Fitting an antibody Fv to a helix-turn-helix transcriptional regulator

The surface this antibody covered had two parts: a largely nonpolar stretch at the start of the target chain, and a patch near its end where hydrophobic and charged side chains mingle. The target was a helix-turn-helix transcriptional regulator from Actinomycetes, possibly just one domain of it.

Target: MTLMDTMTRPTLTRRERVVLARLDEEVTLEEIARELYVTRNTVKSQVRSVYRKLGISSRAEAVRAAKGLDLR

Starting Fv: VH: EVQLVESGGGLVKPGGSLKLSCAASGFTFSSYVMSWVRQTPEKRLELVAHINPDGSRTYYPDTVKGRFTISRDNAKNTLYLQMSSLKSEDTAMYYCTRLGRFDLAMEYWGQGTTLTVSS VL: DIVMTQSHKFMSTSVGDRVSITCKASQDVRSKLAWYQQRPGQSPKLLIYSADSRHTGVPDRFTGSGSGTDFTFTISSVQAEDLAVYYCQQYWWPPVTFGGGTKLEIK

Backbone model:
Amino acid sequence: MTLMDTMTRPTLTRRERVVLARLDEEVTLEEIARELYVTRNTVKSQVRSVYRKLGISSRAEAVRAAKGLDLR
Amino acid sequence: EVQLVESGGGLVKPGGSLKLSCAASGFTFSSYVMSWVRQTPEKRLELVAHINPDGSRTYYPDTVKGRFTISRDNAKNTLYLQMSSLKSEDTAMYYCTRLGRFDLAMEYWGQGTTLTVSS
Amino acid sequence: DIVMTQSHKFMSTSVGDRVSITCKASQDVRSKLAWYQQRPGQSPKLLIYSADSRHTGVPDRFTGSGSGTDFTFTISSVQAEDLAVYYCQQYWWPPVTFGGGTKLEIK
């Protein structure tokens, strides 16, 4: 088990990881929705869930989290 | 301002016990993985223990497993290290560290407290 | 355990020079690699995390590169206050392990 696996709580869902991996400081929710073939409201719900689960509040934090969780 | 202040170090005979404390301030203590790291007289750095944010998961390298216990009191913003069956090779400066939320590098270090184990 | 090797225990340089310190891991650690600075009489301080990302407040002259097993830490223009021991550390696989340190001396 990696250090992350040893020390962290249950991780994001597969969909949440996919959405998190696509976040950067410039991308829109509509662009992600188009890429993933889902609605904008679905992406918005996933982003809110990711932010809540990770305790983050900004795109910059999301980018750092994606890197730390090996999603990019 | 993140602060970590260790205390409780001292001189102990082999086989003895000692408990270290680390007072944390300037951040939400309960949100972070915490660790103890020691620096030997030869200046080598070694992990002593990790503990997750709610204290439900811990990790010990084989060198200290069974002799040392890491714990935390999130209401008091304090990290602990209970050490027993001390050996001369446990002589070191002991640092309290706060790991990053996602990268798990040791983002902040206290100033350290010294343990000397000697006859 | 993953062994982290810093091949040079000591390096001597002059203010204004570029210096690079290497670190090799005995196994692939991805990019889970940190660099710490320890000035005389002080505790270690994080400079670089994730192999190449500067921690908050760390000057631009400090950079990191590499992935897998081969990593490099570079100071682009050494300053007098950079006199310190520099440690690499992997945090991919428990136990986390540190290199033996490289002491940078300023002429």
């Amino acid at each position: 088990m990696t250090l992350m696996d040893t020390m962290t709580r249950p991780t994001l869902t597969r969909r949440e990881r996919v959405v998190l991996a696509r976040l950067d400081e410039e991308v829109t929710l509509e662009e992600i929705a188009r890429e993933l073939y889902v609605t904008r409201n679905t992406v918005k719900s996933q982003v809110r869930s990711v932010y809540r689960k990770l305790g983050i509040s900004s795109r910059a934090e999301a980018v750092r989290a994606a890197k730390g969780l090996d999603l990019r | 301002e993140v602060q970590l202040v260790e205390s409780g170090g001292g001189l102990v005979k082999p086989g003895g016990s000692l408990k270290l404390s680390c007072a944390a301030s300037g951040f939400t203590f309960s949100s972070y993985v915490m660790s103890w790291v020691r620096q030997t007289p030869e200046k080598r750095l070694e992990l002593v223990a990790h503990i997750n944010p709610d204290g439900s998961r811990t990790y010990y390298p084989d060198t200290v497993k069974g002799r040392f216990t890491i714990s935390r009191d999130n209401a008091k913003n304090t990290l602990y290290l209970q050490m027993s069956s001390l050996k001369s090779e446990d002589t070191a400066m002991y640092y309290c560290t706060r790991l990053g939320r996602f990268d798990l590098a040791m983002e902040y270090w206290g100033q350290g407290t010294t343990l000397t184990v000697s006859s | 355990d993953i062994v982290m090797t810093q091949s040079h225990k000591f390096m001597s340089t002059s203010v204004g020079d570029r210096v690079s310190i290497t670190c090799k891991a005995s196994q692939d650690v991805r990019s889970k690699l940190a660099w710490y600075q320890q000035r005389p009489g002080q505790s270690p301080k994080l400079l670089i995390y994730s192999a190449d990302s500067r921690h908050t407040g760390v000057p631009d002259r400090f950079t990191g590169s590499g992935s897998g097993t081969d990593f490099t830490f570079t100071i682009s223009s050494v300053q007098a206050e950079d006199l310190a021991v520099y440690y690499c550390q992997q945090y991919w696989w428990p136990p986390v392990t540190f290199g033996g340190g490289t002491k940078l001396e300023i002429k």

All structures and binding effects here were computed, and only experiments could confirm them. Binder residues carry HC or LC, for heavy or light chain, and unmarked residues belong to the target. Numbering runs sequentially along each chain.

1. The first round applied LC Y49W+S50Y to the starting design. Framework residue LC Y49 had rested against R64, and LC S50, in CDR-L2, against K67. Predicted affinity rose, and both mutations entered the current lead. The tryptophan spanned R64 and K67, while the tyrosine lay along K67 and hydrogen-bonded to D70. Aromatic faces suit the long stems of arginine and lysine, which may have outweighed the salt bridges lost nearby.

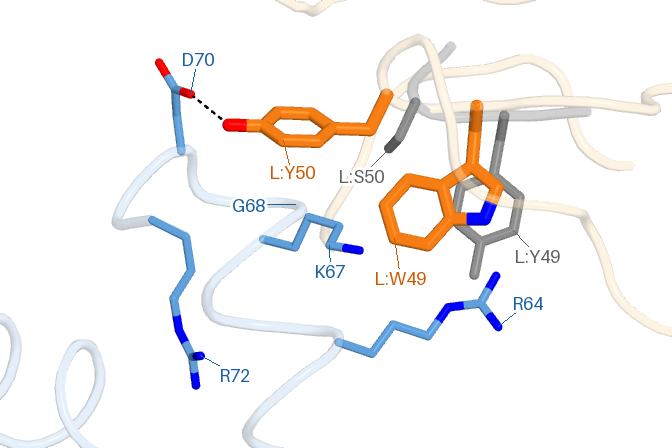
LC Y49W+S50Y near R64, K67 and D70, with old side chains gray, new ones orange and target residues blue. Each close-up shows one of several predicted models, with close polar atoms joined by dashes; the text follows the consensus of the predictions, so the two can differ.

2. Next came HC L104G with LC S53F. The CDR-H3 leucine had touched L3 and M4, and the CDR-L2 serine had hydrogen-bonded to K67. Predicted affinity fell sharply. The complex could not be modelled reliably, but losing either a hydrophobic anchor or a hydrogen-bonding group could have been costly.

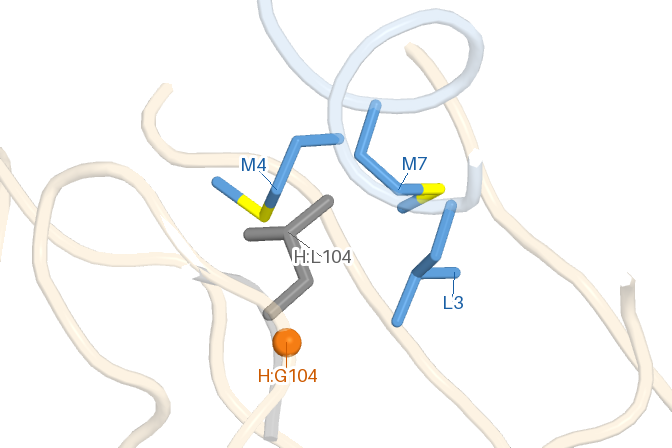
HC L104G beside L3, M4 and M7.

3. LC Y50V+S53A replaced the tyrosine contacting K67 and D70 and the serine bonded to K67. This was expected to be a much weaker binder than the current lead. Its placement was uncertain, though removing both hydroxyls from such a charged patch offered a plausible explanation.

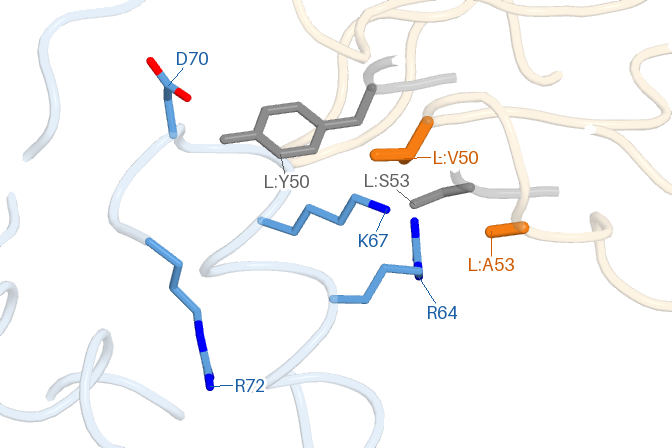
LC Y50V+S53A near K67, D70 and R72.

4. In LC W49E+V96M, the outgoing tryptophan had covered R64 and K67, and the CDR-L3 valine had met L3. The pair was predicted to be harmful. Methionine kept the L3 contact, but glutamate only grazed R64, and LC Y50 lost its bond to D70. Opposite charge was apparently a poor substitute for a broad ring here.

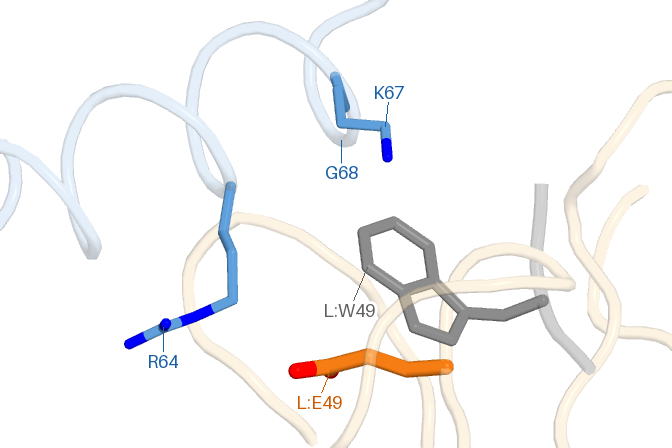
LC W49E facing R64, K67 and G68.

5. HC F102M altered a single CDR-H3 residue, whose ring had nestled among L54, I56 and A65. Predicted affinity was lower. Methionine kept L54 and A65 but traded I56 for L69, and a flexible chain probably filled this hydrophobic site less well.

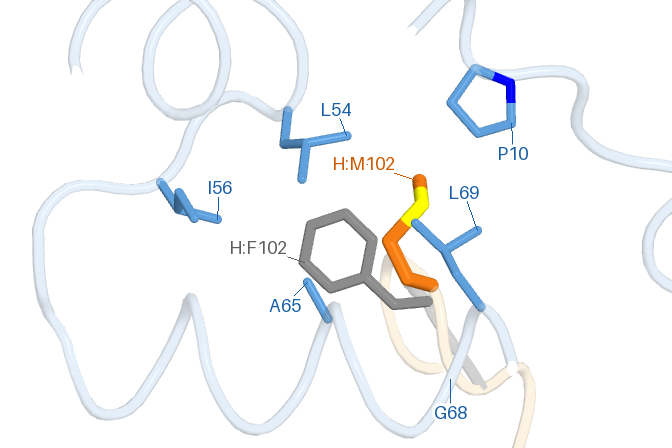
HC F102M among L54, I56, A65 and L69.

6. This round combined HC R57E and LC D52W. The CDR-H2 arginine had bonded to the T6 backbone despite the like charge of R9 nearby, and the CDR-L2 aspartate had only brushed K67. Predicted affinity fell, and no dependable binding arrangement emerged. Glutamate cannot donate a hydrogen bond to a backbone carbonyl, which may have mattered more than easing the repulsion.

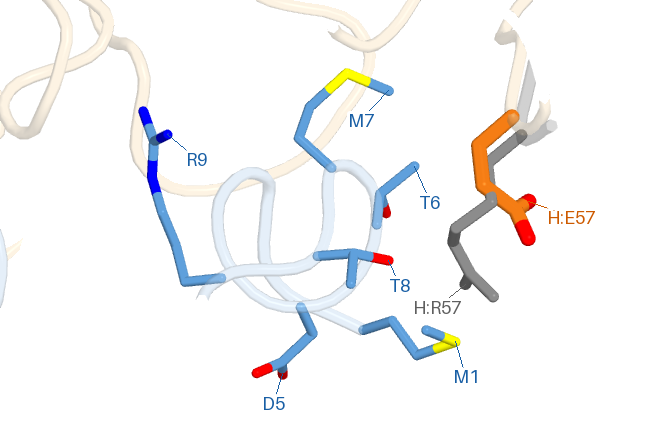
HC R57E near D5, T6 and R9.

7. LC Y91K+V96G changed two CDR-L3 residues around L3, which the tyrosine had skimmed and the valine had pressed against. The combination was predicted to be very harmful, with the docking left in doubt. Adding a charge and deleting a side chain may have spoiled the nonpolar surroundings of L3.

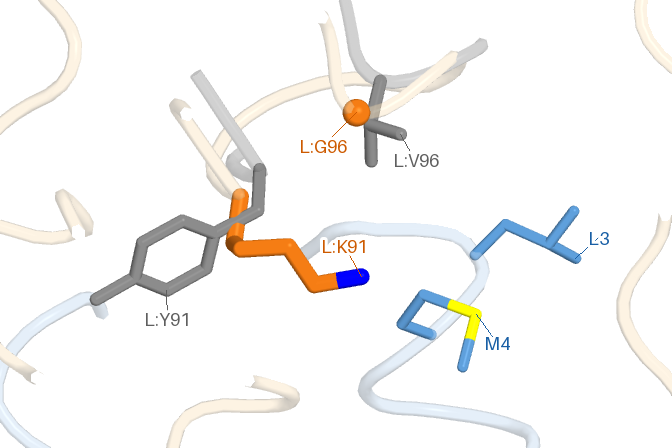
LC Y91K+V96G next to L3 and M4.

8. LC P94L exchanged a CDR-L3 proline that had sat against T2 and L3. Predicted affinity was higher, so the mutation joined the current lead. Leucine kept those contacts, reached T6 and formed a backbone-to-backbone hydrogen bond with M1. Proline lacks an amide hydrogen, so the gain probably combined a new donor with a better side-chain fit.

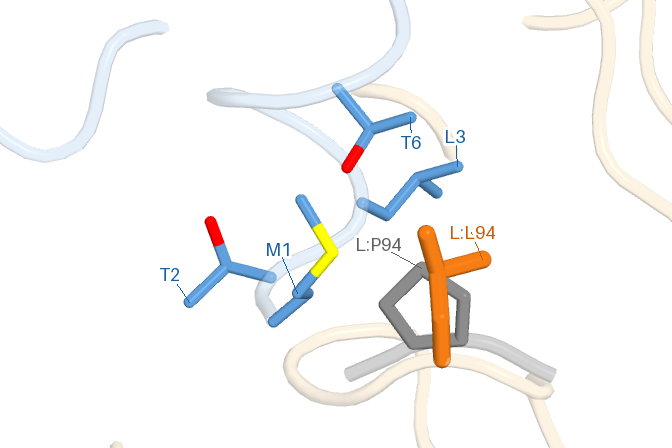
LC P94L alongside M1, T2, L3 and T6.

9. LC W49Y+W93S replaced two tryptophans, the first then lying on K67 and the second, in CDR-L3, on T2. Predicted affinity dropped steeply. The tyrosine met R64 instead, and the serine made only glancing contact with the target's first residues. Lost coverage at both ends of the interface was a likely cause.

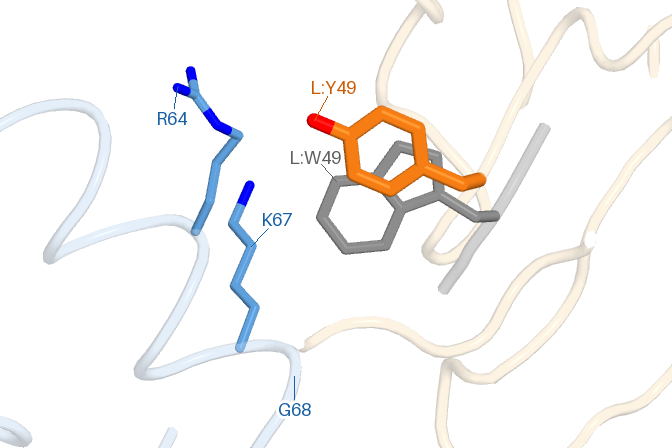
LC W49Y near R64, K67 and G68.

10. LC W49Y+Y91N again took the tryptophan off K67, this time along with the tyrosine at the edge of L3. The variant was expected to be a weaker binder. The new tyrosine scarcely reached R64, and the asparagine remained marginal to L3. This hinted again that LC 49 preferred the larger ring, although no round tested it alone.

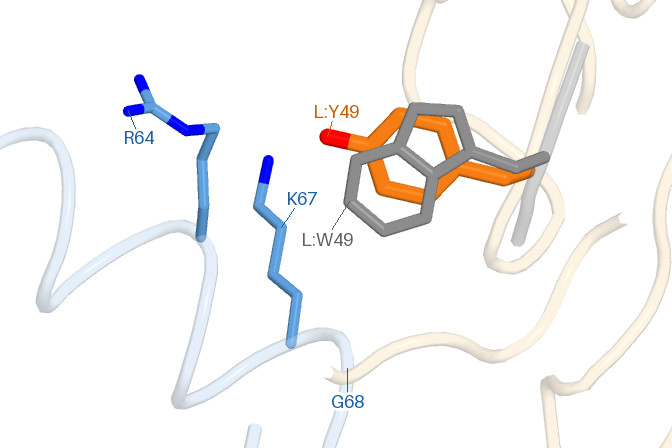
LC W49Y with R64, K67 and G68.

11. HC R57Y+Y59F addressed CDR-H2, where the arginine had bonded to the D5 and T6 backbone and the tyrosine had lightly touched M7. Predicted affinity was lower. HC Y57 leaned on M1 and T6 without those bonds, and HC F59 found no lasting partner. The exposed backbone seemed better served by arginine's hydrogen-bond donors.

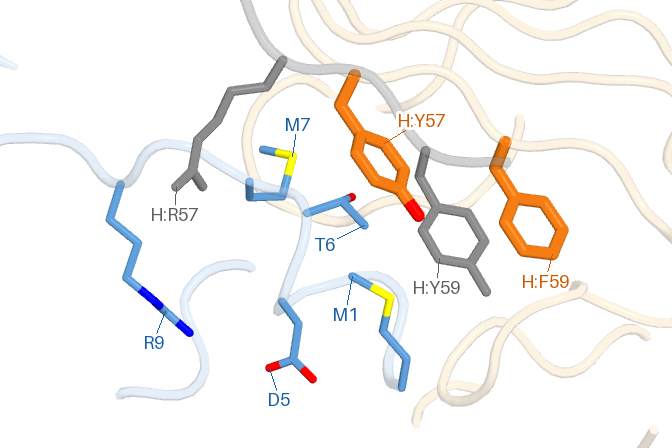
HC R57Y+Y59F near M1, D5, T6 and M7.

12. HC F102Y was paired with LC Y91T. The phenylalanine by then contacted L54, I56, A65, G68 and L69, while the tyrosine hardly met L3. Together they were predicted to be harmful. HC Y102 gained a bond to the L54 backbone but lost I56 and G68, and the threonine stayed peripheral. The bond may not have repaid the lost packing.

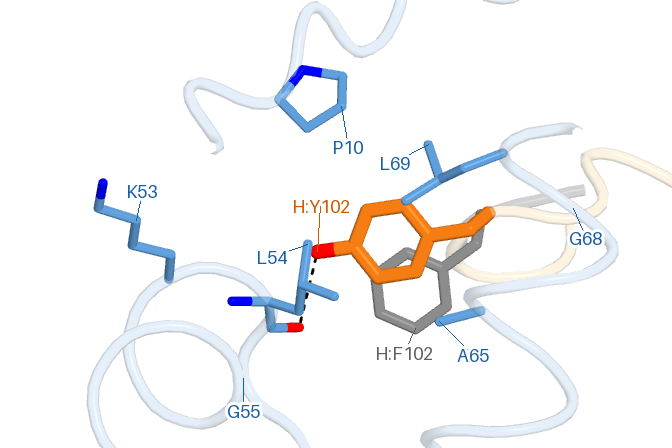
HC F102Y near L54, A65 and L69.

13. HC R101D and LC S53D replaced a CDR-H3 arginine on the fringe of L54 and the serine bonded to K67. Predicted affinity fell a long way. Without a trustworthy structure the cause stayed open, but acidic side chains were no automatic match for this positively charged region.

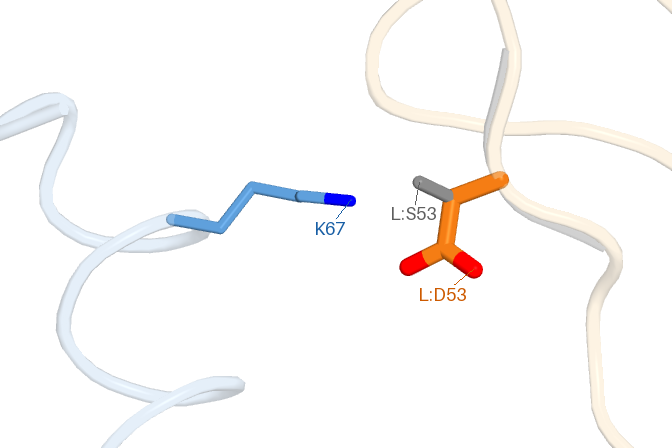
LC S53D near K67, with the variant laid onto the earlier design's pose.

14. HC F102V came with LC L94F, changing the ring in the L54 site and the leucine against T2, L3 and T6. This was expected to be a far weaker binder. Valine reached only A65 and L69, probably underfilling the site. LC F94 kept the M1 backbone bond but left T2, and HC R57 lost its backbone bonds.

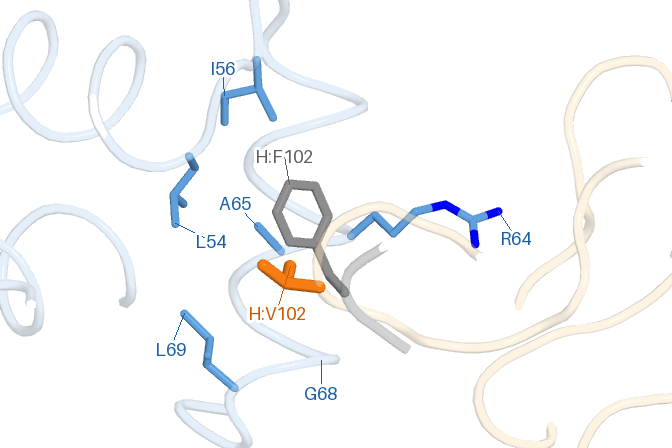
HC F102V near L54, I56, A65 and L69.

15. HC F102W and LC W92L changed that same phenylalanine and a CDR-L3 tryptophan that had touched T2 and paired with the L3 backbone. Predicted affinity rose, and both passed into the current lead. Leucine preserved the old contacts. HC W102 kept L54 and A65, bonded to the L54 backbone and extended to T8 and P10, while salt bridges formed with R64 and D70. Bridging the target's two patches may have helped, though neither mutation was isolated.

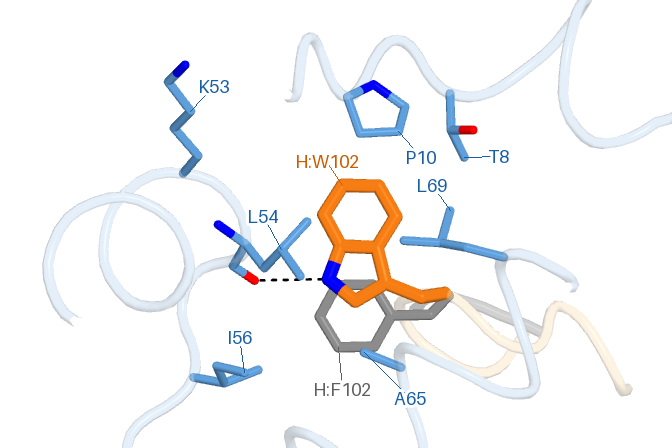
HC F102W among T8, P10, L54 and A65.

16. HC L99F was tried with LC K32Y. The CDR-H3 leucine had grazed L3, and the CDR-L1 lysine had held the G68 backbone and a salt bridge to D70. Predicted affinity was much lower. Phenylalanine met L3 and tyrosine hydrogen-bonded to D70, but the lysine's charge pairing vanished, and HC H50 and HC N52 lost M7. Either loss could have contributed.

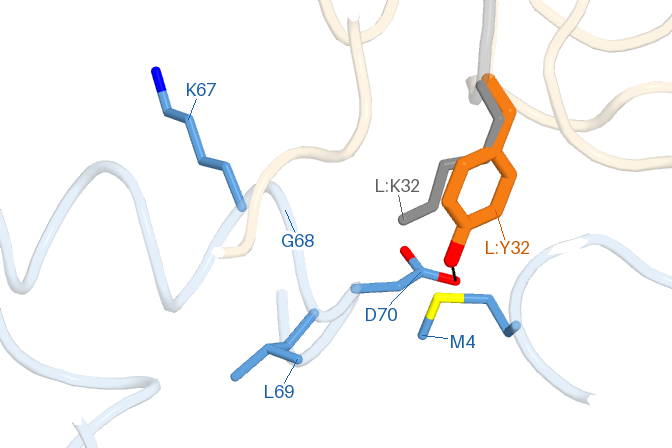
LC K32Y near K67, G68 and D70.

17. HC R101K+D103E made two conservative CDR-H3 swaps. The arginine had loosely bordered T8, L54 and G55, and the aspartate had formed a salt bridge with R64. The pair was predicted to be helpful and was kept. Lysine bonded to the G55 backbone, while glutamate retained the bridge and also lay against R64, although HC E107 lost its own bridge there. Better-matched reach was a plausible reason.

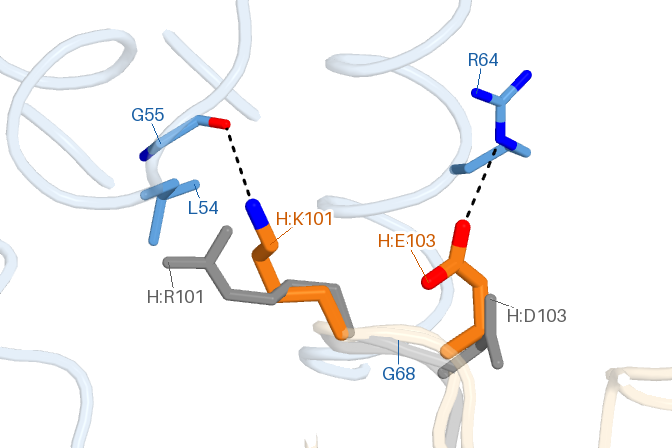
HC R101K+D103E near L54, G55 and R64.

The best design overall came from round 17 and carried HC R101K+F102W+D103E and LC Y49W+S50Y+W92L+P94L. Its predicted affinity was far higher than at the start, and its interface was modelled with confidence.

Final Fv: VH: EVQLVESGGGLVKPGGSLKLSCAASGFTFSSYVMSWVRQTPEKRLELVAHINPDGSRTYYPDTVKGRFTISRDNAKNTLYLQMSSLKSEDTAMYYCTRLGKWELAMEYWGQGTTLTVSS VL: DIVMTQSHKFMSTSVGDRVSITCKASQDVRSKLAWYQQRPGQSPKLLIWYADSRHTGVPDRFTGSGSGTDFTFTISSVQAEDLAVYYCQQYLWLPVTFGGGTKLEIK

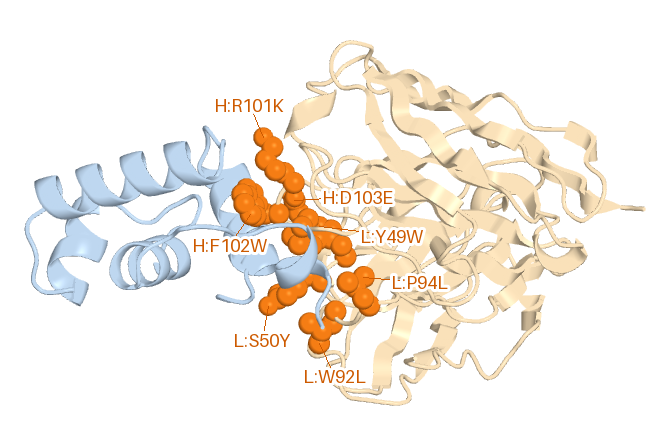
The final complex, with the target pale blue, the binder pale orange and side chains differing from the start as orange spheres.

What, then, did this target want? Along M1 to T8, the predictions favored nonpolar cover from HC L104, LC W93 and leucines at LC 92 and 94, with HC V33, HC H50 and HC N52 around M7. They also favored backbone hydrogen bonds from LC 92, LC 94 and HC R57. The L54 site suited a large aromatic at HC 102, best of all tryptophan in the combinations tried, flanked by lysine toward G55 and glutamate toward R64.

Around R64, K67 and D70, the predictions favored aromatics at LC 49 and 50, serine at LC 53 and lysine at LC 32. They disfavored shrinking hydrophobic anchors, giving up hydrogen-bond donors and adding acids merely because a positive charge lay nearby. Most of these preferences came from paired mutations, so they applied more firmly to combinations than to single residues.